# Reading a nanobody's interface with an archaeal zinc ribbon protein

The starting design is a nanobody (VHH), modelled against a zinc ribbon domain-containing protein from Archaea. All structures and binding outcomes here are computer predictions, not measurements.

Target: MRVIQVKCPQCNSPIQQKQKDNIFFCPQCNTVHVRNGGIEKLDVEIGDYATSAPGERIYAPFWRIYATFVVRSKSVEGGSIFRLTQWIKGGSDSGNMFIYIPASELDPASFRRMATSLTMNPPKYPTRLNFGNVPRLPAVVSKKEAAELADFVIVTIEGEQPGVLQRLDYSLTVNDAKLVYLPFVKTAQGLAPAL

Starting nanobody: QVQLVESVGGLVQPGDSLRLSCAASGPTDKIKSMAWFRQVPGKEREFVSHILLSFLPDYADSVEGRFTISRDSAKRTVYLQMNTLAPEDTAAYYCAATSRFILKIEDPSNYASWGQGTLVTVSS

A model of the two together, with the target as the first chain:
Amino acid sequence: MRVIQVKCPQCNSPIQQKQKDNIFFCPQCNTVHVRNGGIEKLDVEIGDYATSAPGERIYAPFWRIYATFVVRSKSVEGGSIFRLTQWIKGGSDSGNMFIYIPASELDPASFRRMATSLTMNPPKYPTRLNFGNVPRLPAVVSKKEAAELADFVIVTIEGEQPGVLQRLDYSLTVNDAKLVYLPFVKTAQGLAPAL
Amino acid sequence: QVQLVESVGGLVQPGDSLRLSCAASGPTDKIKSMAWFRQVPGKEREFVSHILLSFLPDYADSVEGRFTISRDSAKRTVYLQMNTLAPEDTAAYYCAATSRFILKIEDPSNYASWGQGTLVTVSS
Repeated sequence: MRVIQVKCPQCNSPIQQKQKDNIFFCPQCNTVHVRNGGIEKLDVEIGDYATSAPGERIYAPFWRIYATFVVRSKSVEGGSIFRLTQWIKGGSDSGNMFIYIPASELDPASFRRMATSLTMNPPKYPTRLNFGNVPRLPAVVSKKEAAELADFVIVTIEGEQPGVLQRLDYSLTVNDAKLVYLPFVKTAQGLAPAL
Repeated sequence: QVQLVESVGGLVQPGDSLRLSCAASGPTDKIKSMAWFRQVPGKEREFVSHILLSFLPDYADSVEGRFTISRDSAKRTVYLQMNTLAPEDTAAYYCAATSRFILKIEDPSNYASWGQGTLVTVSS
């Protein structure tokens, strides 16, 4: 992975950035910035590690999408609609949900598994103000791309067959998106959550 | 109506590289996926590569590591960079697109728009 040096827009301290990473973290002033047509300060959330998590620590970036889900037709096949109706309490046709979009470079199967797992079982974790000495994976998915991928995650959760999805009439309104760094560890089998 | 036009293919030697492009016109902002398929005369179309939006590329096993799919930020053009070409890669290459999110990317019936095809010949 190539590394380039940039200067923090707030304090002018040198920052090493991976070439693919959209995120600039300044360790001197603990500010986070994003390249998006210019350089903007970004408020991110950083999860804290469990004290007993073994392995080499690395932060993985996610866009946590806050969205309103509205079901317009409940005529569905199989277990797919069952998953979505668990978020619609009291027979309501609408509800709010968090959708987790991996922001690091992943193969498509890993992307789908991680997005589905975190969205269906949202993690709970304490937060911290900085990354400490823990490295982080590059964030390669933009906020706009993550918002577009929110519907793809719904499609993935609800099923594998196009005909099934054509019968699920819903809408999804993206209300907010926040970049979060979740605690992970490197294992012999790959990256694993350390939540 | 999305319309797709592939670049001119070519005749190359084994080990050579070739880059194909596919230009999309019409309501291109609605395209969710673009893909490349290939066909040898007398055989069924074979999946080559797929890309969701402008990222999340996927490849057939026979081309993984040698071919690279990409799509520009305007989502008007998809590219197929073909490296280390072999005679087995000789085929008509077709660009395909869909405006729906799909899971079975290898199935040609999931794509609504198709290019006319471009011939790539790798000499033996």

Numbering is sequential along each chain, not by an antibody scheme.

The nanobody sits on a largely helical surface. In CDR2, its Leu52, Leu53, Phe55 and Leu56 cover target Phe111, Val141, Leu149 and Phe152, while Asp58 meets target Pro108 and Ser54 hydrogen-bonds to target Glu145. In CDR3, Phe101 lies against target Asp151 and Phe152, and Leu103 against target Val155. Framework Lys75 forms a salt bridge with target Glu148.

Every mutation is in the nanobody. Each variant is compared with the parent sequence, meaning the best design so far.

## D58E and S99M

Q: Asp58 touches target Pro108, while Ser99 in CDR3 has no lasting contact. What do D58E and S99M do together?

A: The pair is expected to help, and both are carried forward. Glu58 keeps Pro108 and adds a salt bridge to target Arg112, while Met99 stays off the interface. Glutamate's longer reach is a plausible cause, though neither mutation is tested alone.

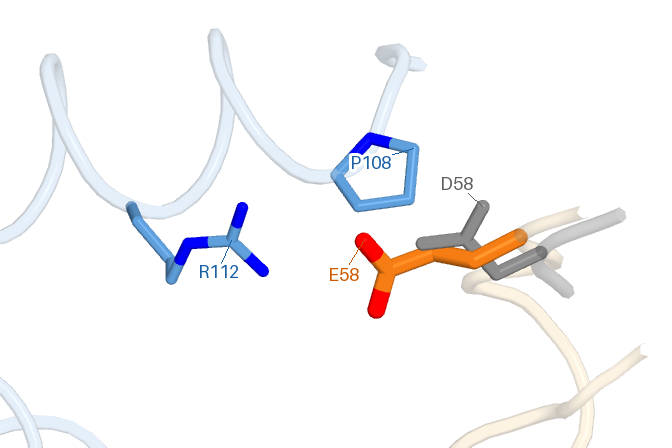
D58E near target Pro108 and Arg112, with the old side chain gray, the new one orange and target residues blue. Each close-up shows one of several predicted models, with close polar atoms joined by dashes; a bond that most other predictions lack is treated as absent in the text.

## L103N

Q: In the parent, Leu103 of CDR3 rests against target Val155, Thr156 and Gly159. How does L103N fare?

A: It is predicted to bind worse, with no reliable placement on the target. A polar amide probably replaces leucine poorly on this mostly nonpolar patch.

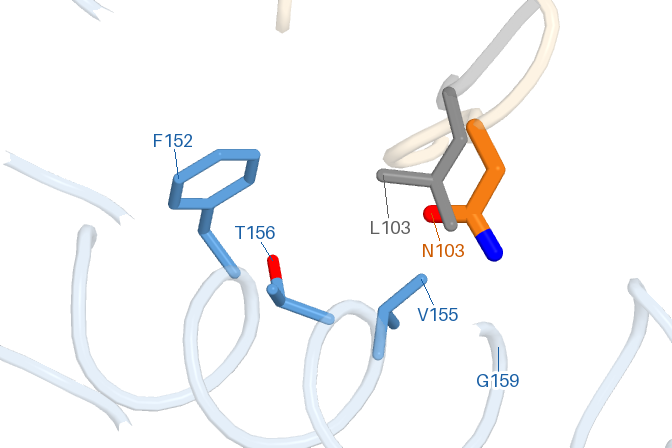
L103N with target Val155, Thr156 and Gly159.

## F55R and L103P

Q: Phe55 in CDR2 contacts target Val141, Glu145 and Leu149, and Leu103 covers the Val155 patch. What follows from F55R with L103P?

A: The combination is computed to be unfavorable. Arg55 forms a salt bridge with target Glu145 and a hydrogen bond to target Val140's backbone, but leaves Leu149. Pro103 trades the patch for target Leu165, and Ser54 loses its hydrogen bond. The new polar contacts may not repay these losses, but the blame cannot be divided.

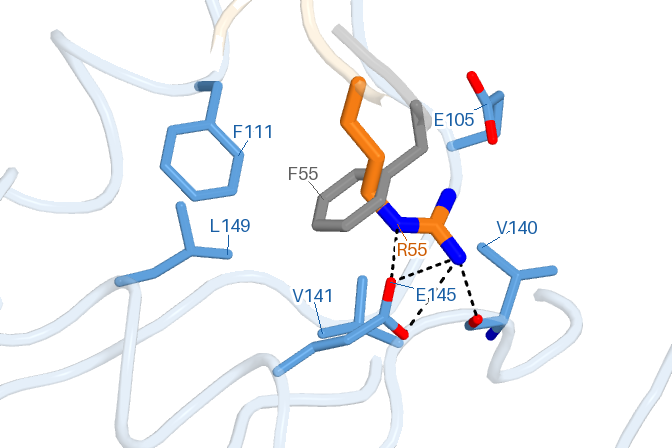
F55R with target Val140, Val141, Glu145 and Leu149.

## L52F and L56R

Q: In CDR2, Leu52 lies on target Leu149 and Phe152, and Leu56 on target Pro108 and Phe111. What about L52F with L56R?

A: This variant is predicted to bind far worse, and its position becomes uncertain. Extra bulk at 52, a charge against hydrophobic residues at 56, or both could be responsible.

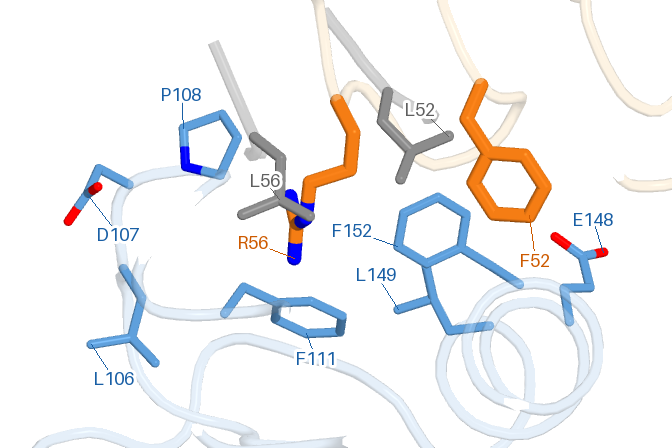
L52F and L56R with target Pro108, Phe111, Leu149 and Phe152.

## I102V and K104V

Q: Neither Ile102 nor Lys104 in CDR3 consistently touches the target. What is the effect of I102V with K104V?

A: The pair is expected to hurt, and no dependable arrangement emerges. Contacts do not explain this, though these residues may shape the loop carrying Phe101 and Leu103.

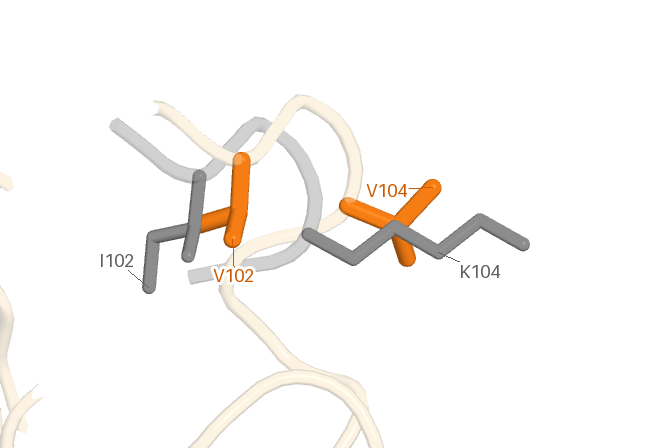
I102V and K104V, with no target residue near enough to draw.

## L53Y

Q: Leu53 in CDR2 leans on target Leu149. How does L53Y compare?

A: It is computed to be unfavorable, leaving the binding mode unresolved. Tyrosine's long, rigid side chain may fit the space less well than leucine.

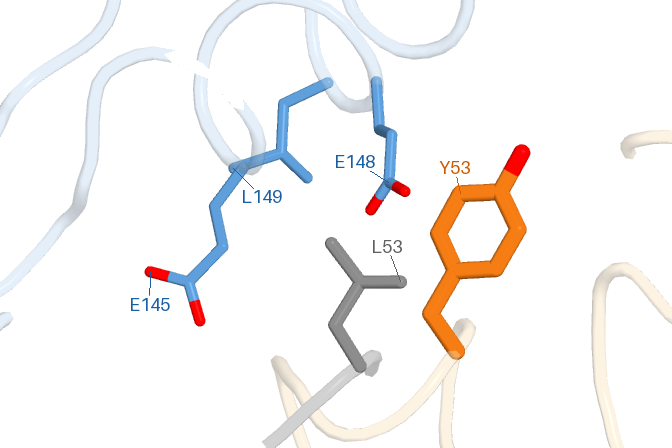
L53Y with target Glu145, Glu148 and Leu149.

## L52K

Q: Leu52 nestles against target Leu149 and Phe152. What does L52K do?

A: It is expected to hurt greatly, and the nanobody finds no clear seat. Burying a charge against these hydrophobic side chains is probably costly, even with target Glu148 nearby.

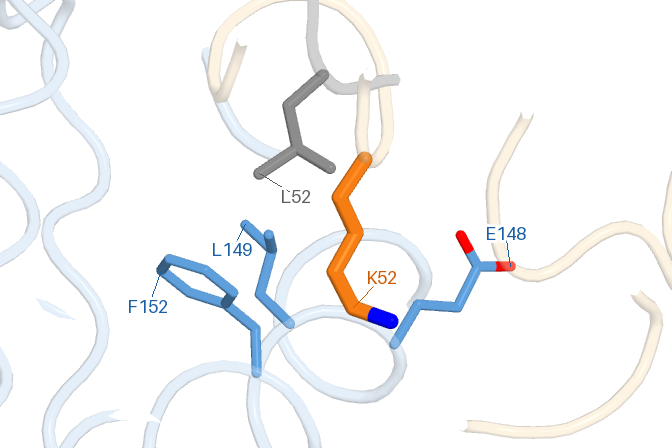
L52K with target Glu148, Leu149 and Phe152.

## L103W

Q: Leu103 covers target Val155, Thr156 and Gly159. What happens with L103W?

A: Predicted binding is worse, and the placement is unreliable. Tryptophan is hydrophobic too, so its size or shape is the likelier problem.

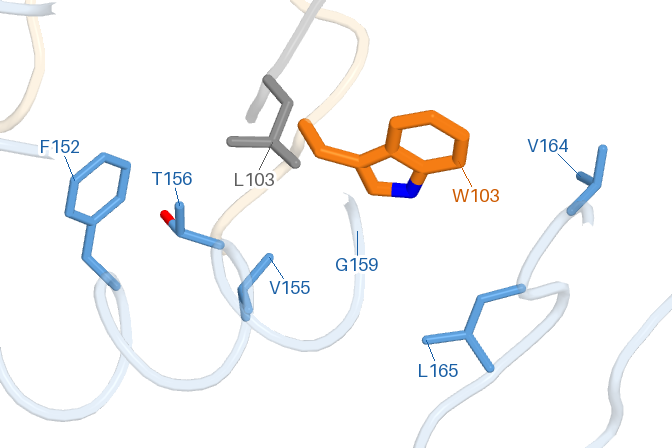
L103W with target Phe152, Val155, Thr156 and Gly159.

## L103F

Q: At the same contact with target Val155, Thr156 and Gly159, how does L103F do?

A: It is computed to be strongly unfavorable, again without a settled arrangement. Phenylalanine is smaller than tryptophan yet costs more, so size alone is no explanation. The patch seems to prefer leucine's branched shape to a flat ring.

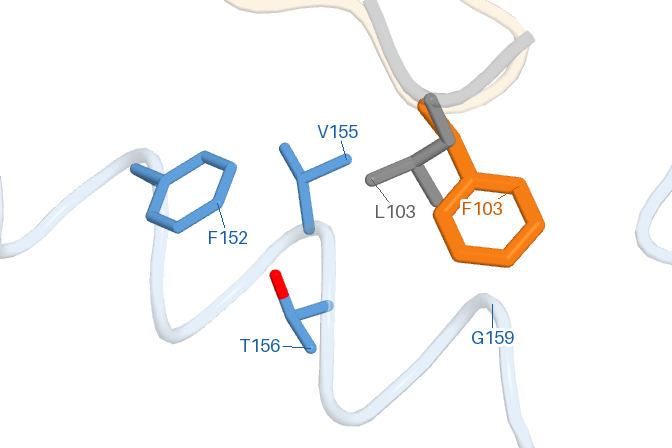
L103F with target Val155, Thr156 and Gly159.

## L52S and E58D

Q: Leu52 touches target Leu149 and Phe152, while Glu58 touches target Pro108 and pairs with Arg112. What comes of L52S with E58D?

A: The variant is predicted to bind much worse and cannot be placed with confidence. Serine offers little hydrophobic surface, and aspartate makes no bridge to Arg112 in the starting design. Either could contribute.

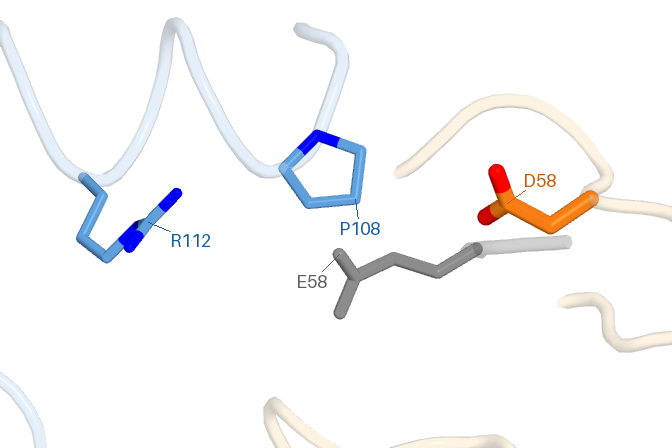
E58D with target Pro108 and Arg112.

## F55V

Q: Phe55 spans target Val141, Glu145 and Leu149. What does F55V bring?

A: It is computed to be favorable and joins the parent sequence. Val55 only grazes Glu145, but the nanobody's Leu53 now reaches that residue, and its Lys32 replaces Lys75 as the salt-bridge partner of target Glu148. Removing the ring may let the neighboring loops settle better.

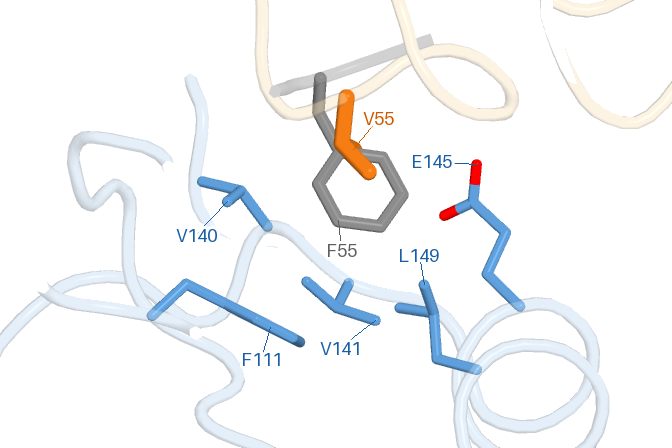
F55V with target Val141, Glu145 and Leu149.

## L53T

Q: Leu53 now contacts target Glu145, Glu148 and Leu149. How does L53T fare?

A: It is expected to hurt badly. Thr53 keeps only Leu149. The Lys32 salt bridge also goes, Leu56 leaves target Pro108, and Leu103 leaves target Val155. With tyrosine also disfavored, leucine's particular fit seems to steady the wider interface.

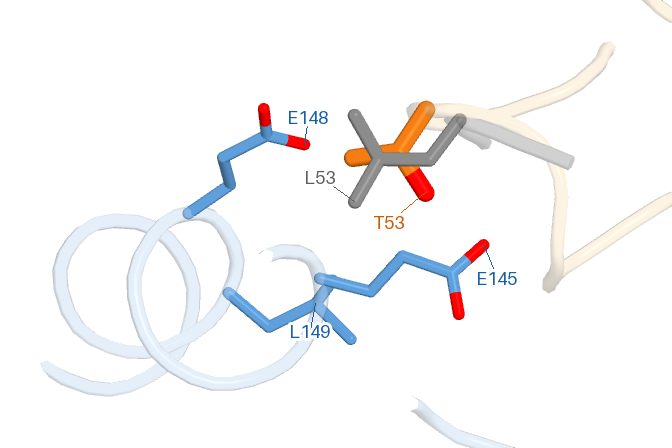
L53T with target Glu145, Glu148 and Leu149.

## S54Y

Q: Ser54 in CDR2 hydrogen-bonds to target Glu145. What changes with S54Y?

A: The variant is predicted to bind worse. Tyr54 merely brushes Glu145, Leu53 loses its contact there, and the Lys32 bridge disappears. The large ring may push the loop out of position.

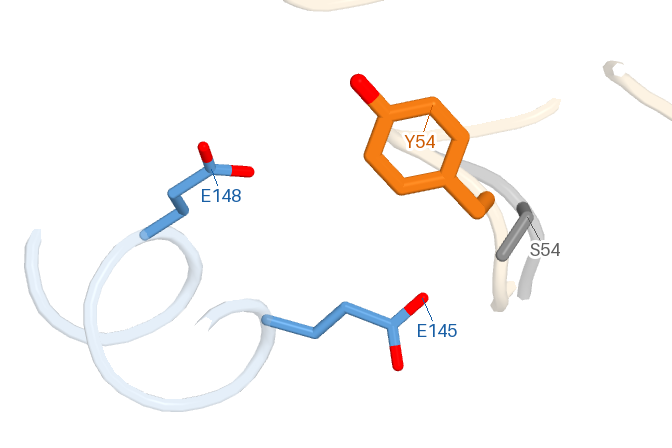
S54Y with target Glu145 and Glu148.

## K32I

Q: Lys32 in CDR1 forms a salt bridge with target Glu148. What does K32I do?

A: It is computed to be highly unfavorable, with no trustworthy placement. Isoleucine cannot pair with the acid, which suggests that this charge helps anchor the parent.

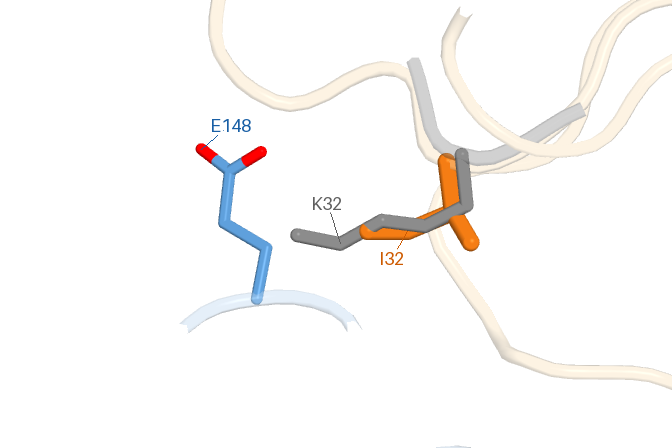
K32I with target Glu148.

## L56I

Q: Leu56 sits against target Pro108 and Phe111. How does its isomer do in L56I?

A: The mutation is expected to hurt. Ile56 keeps both contacts, but the Lys32 bridge is lost. Branching closer to the backbone may shift how the nanobody sits.

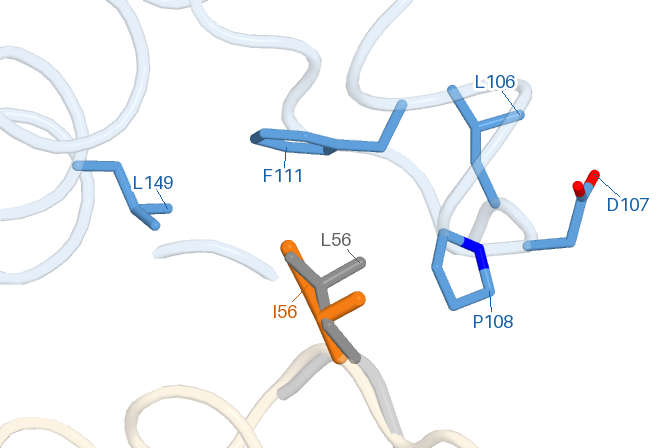
L56I with target Pro108, Phe111 and Leu149.

## L103N with Val55 in place

Q: In the current parent, Leu103 touches target Val155 and Gly159. What does L103N do here?

A: Again the variant is predicted to bind worse. Asn103 holds no lasting contact, and the Lys32 bridge goes too. A polar side chain appears to suit this patch poorly in either background.

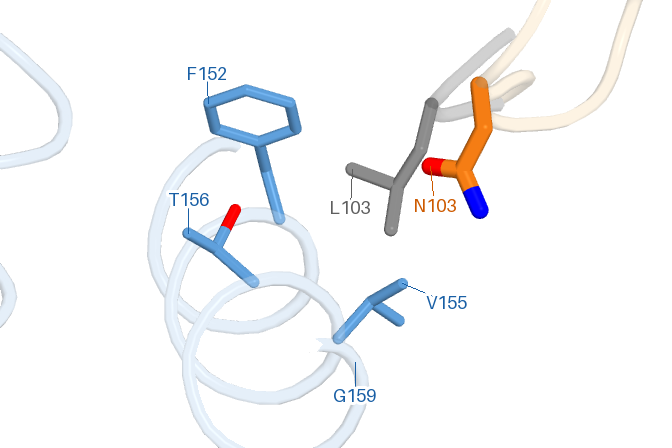
L103N with target Phe152, Val155, Thr156 and Gly159.

## P57H

Q: Pro57 in CDR2 just skims target Pro108. What follows from P57H?

A: It is expected to help and is kept. His57 also only skims Pro108, but Val55 settles onto target Glu145 and Leu149, and Leu56 gains target Phe152. Leu53 and Ser54 give up their contacts with Glu145. The benefit is probably indirect, since removing proline's backbone constraint may let CDR2 fit more closely.

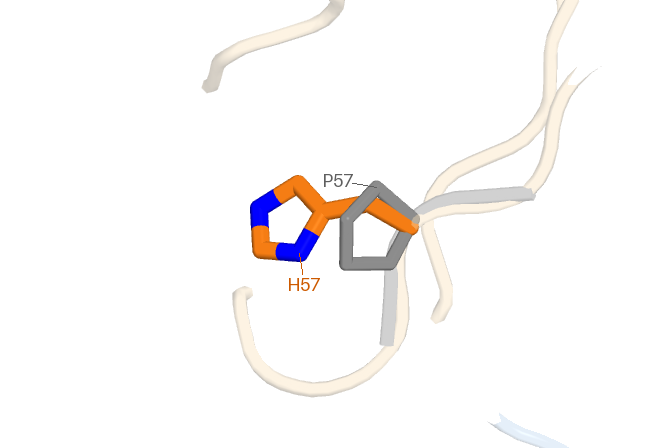
P57H, with no target residue close enough to draw.

## The resulting design

The best design carries F55V, P57H, D58E and S99M. It is predicted to bind far better than the start, although its modelled interface is only moderately confident.

Final nanobody: QVQLVESVGGLVQPGDSLRLSCAASGPTDKIKSMAWFRQVPGKEREFVSHILLSVLHEYADSVEGRFTISRDSAKRTVYLQMNTLAPEDTAAYYCAATMRFILKIEDPSNYASWGQGTLVTVSS

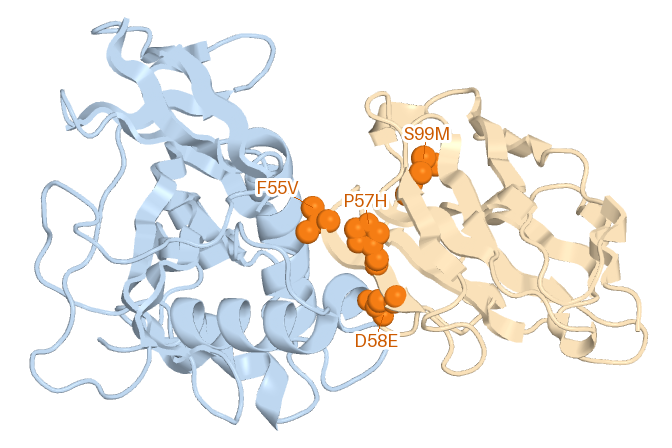
The whole final complex, with the target pale blue, the nanobody pale orange and side chains that differ from the start as orange spheres.

## What this target wants

The predictions favor an aliphatic CDR2 covering target Pro108, Phe111, Leu149 and Phe152, with leucine at nanobody positions 52, 53 and 56 and the smaller valine at 55. In CDR3, Phe101, which is never varied, lies on target Asp151 and Phe152, while position 103 wants leucine against target Val155 and Thr156.

Complementary charges flank this core. Nanobody Lys32 pairs with target Glu148, and Glu58 with target Arg112, though Glu58 is never tested alone. Histidine is preferred to proline at 57, apparently for the loop's shape.

The predictions argue against a charge at 52, a polar residue at 53 or 103, aromatic rings at 53, 54 or 103, and removing the charge at 32. Even conservative changes call for care, as L56I shows, and so do residues off the interface, such as the pair at 102 and 104.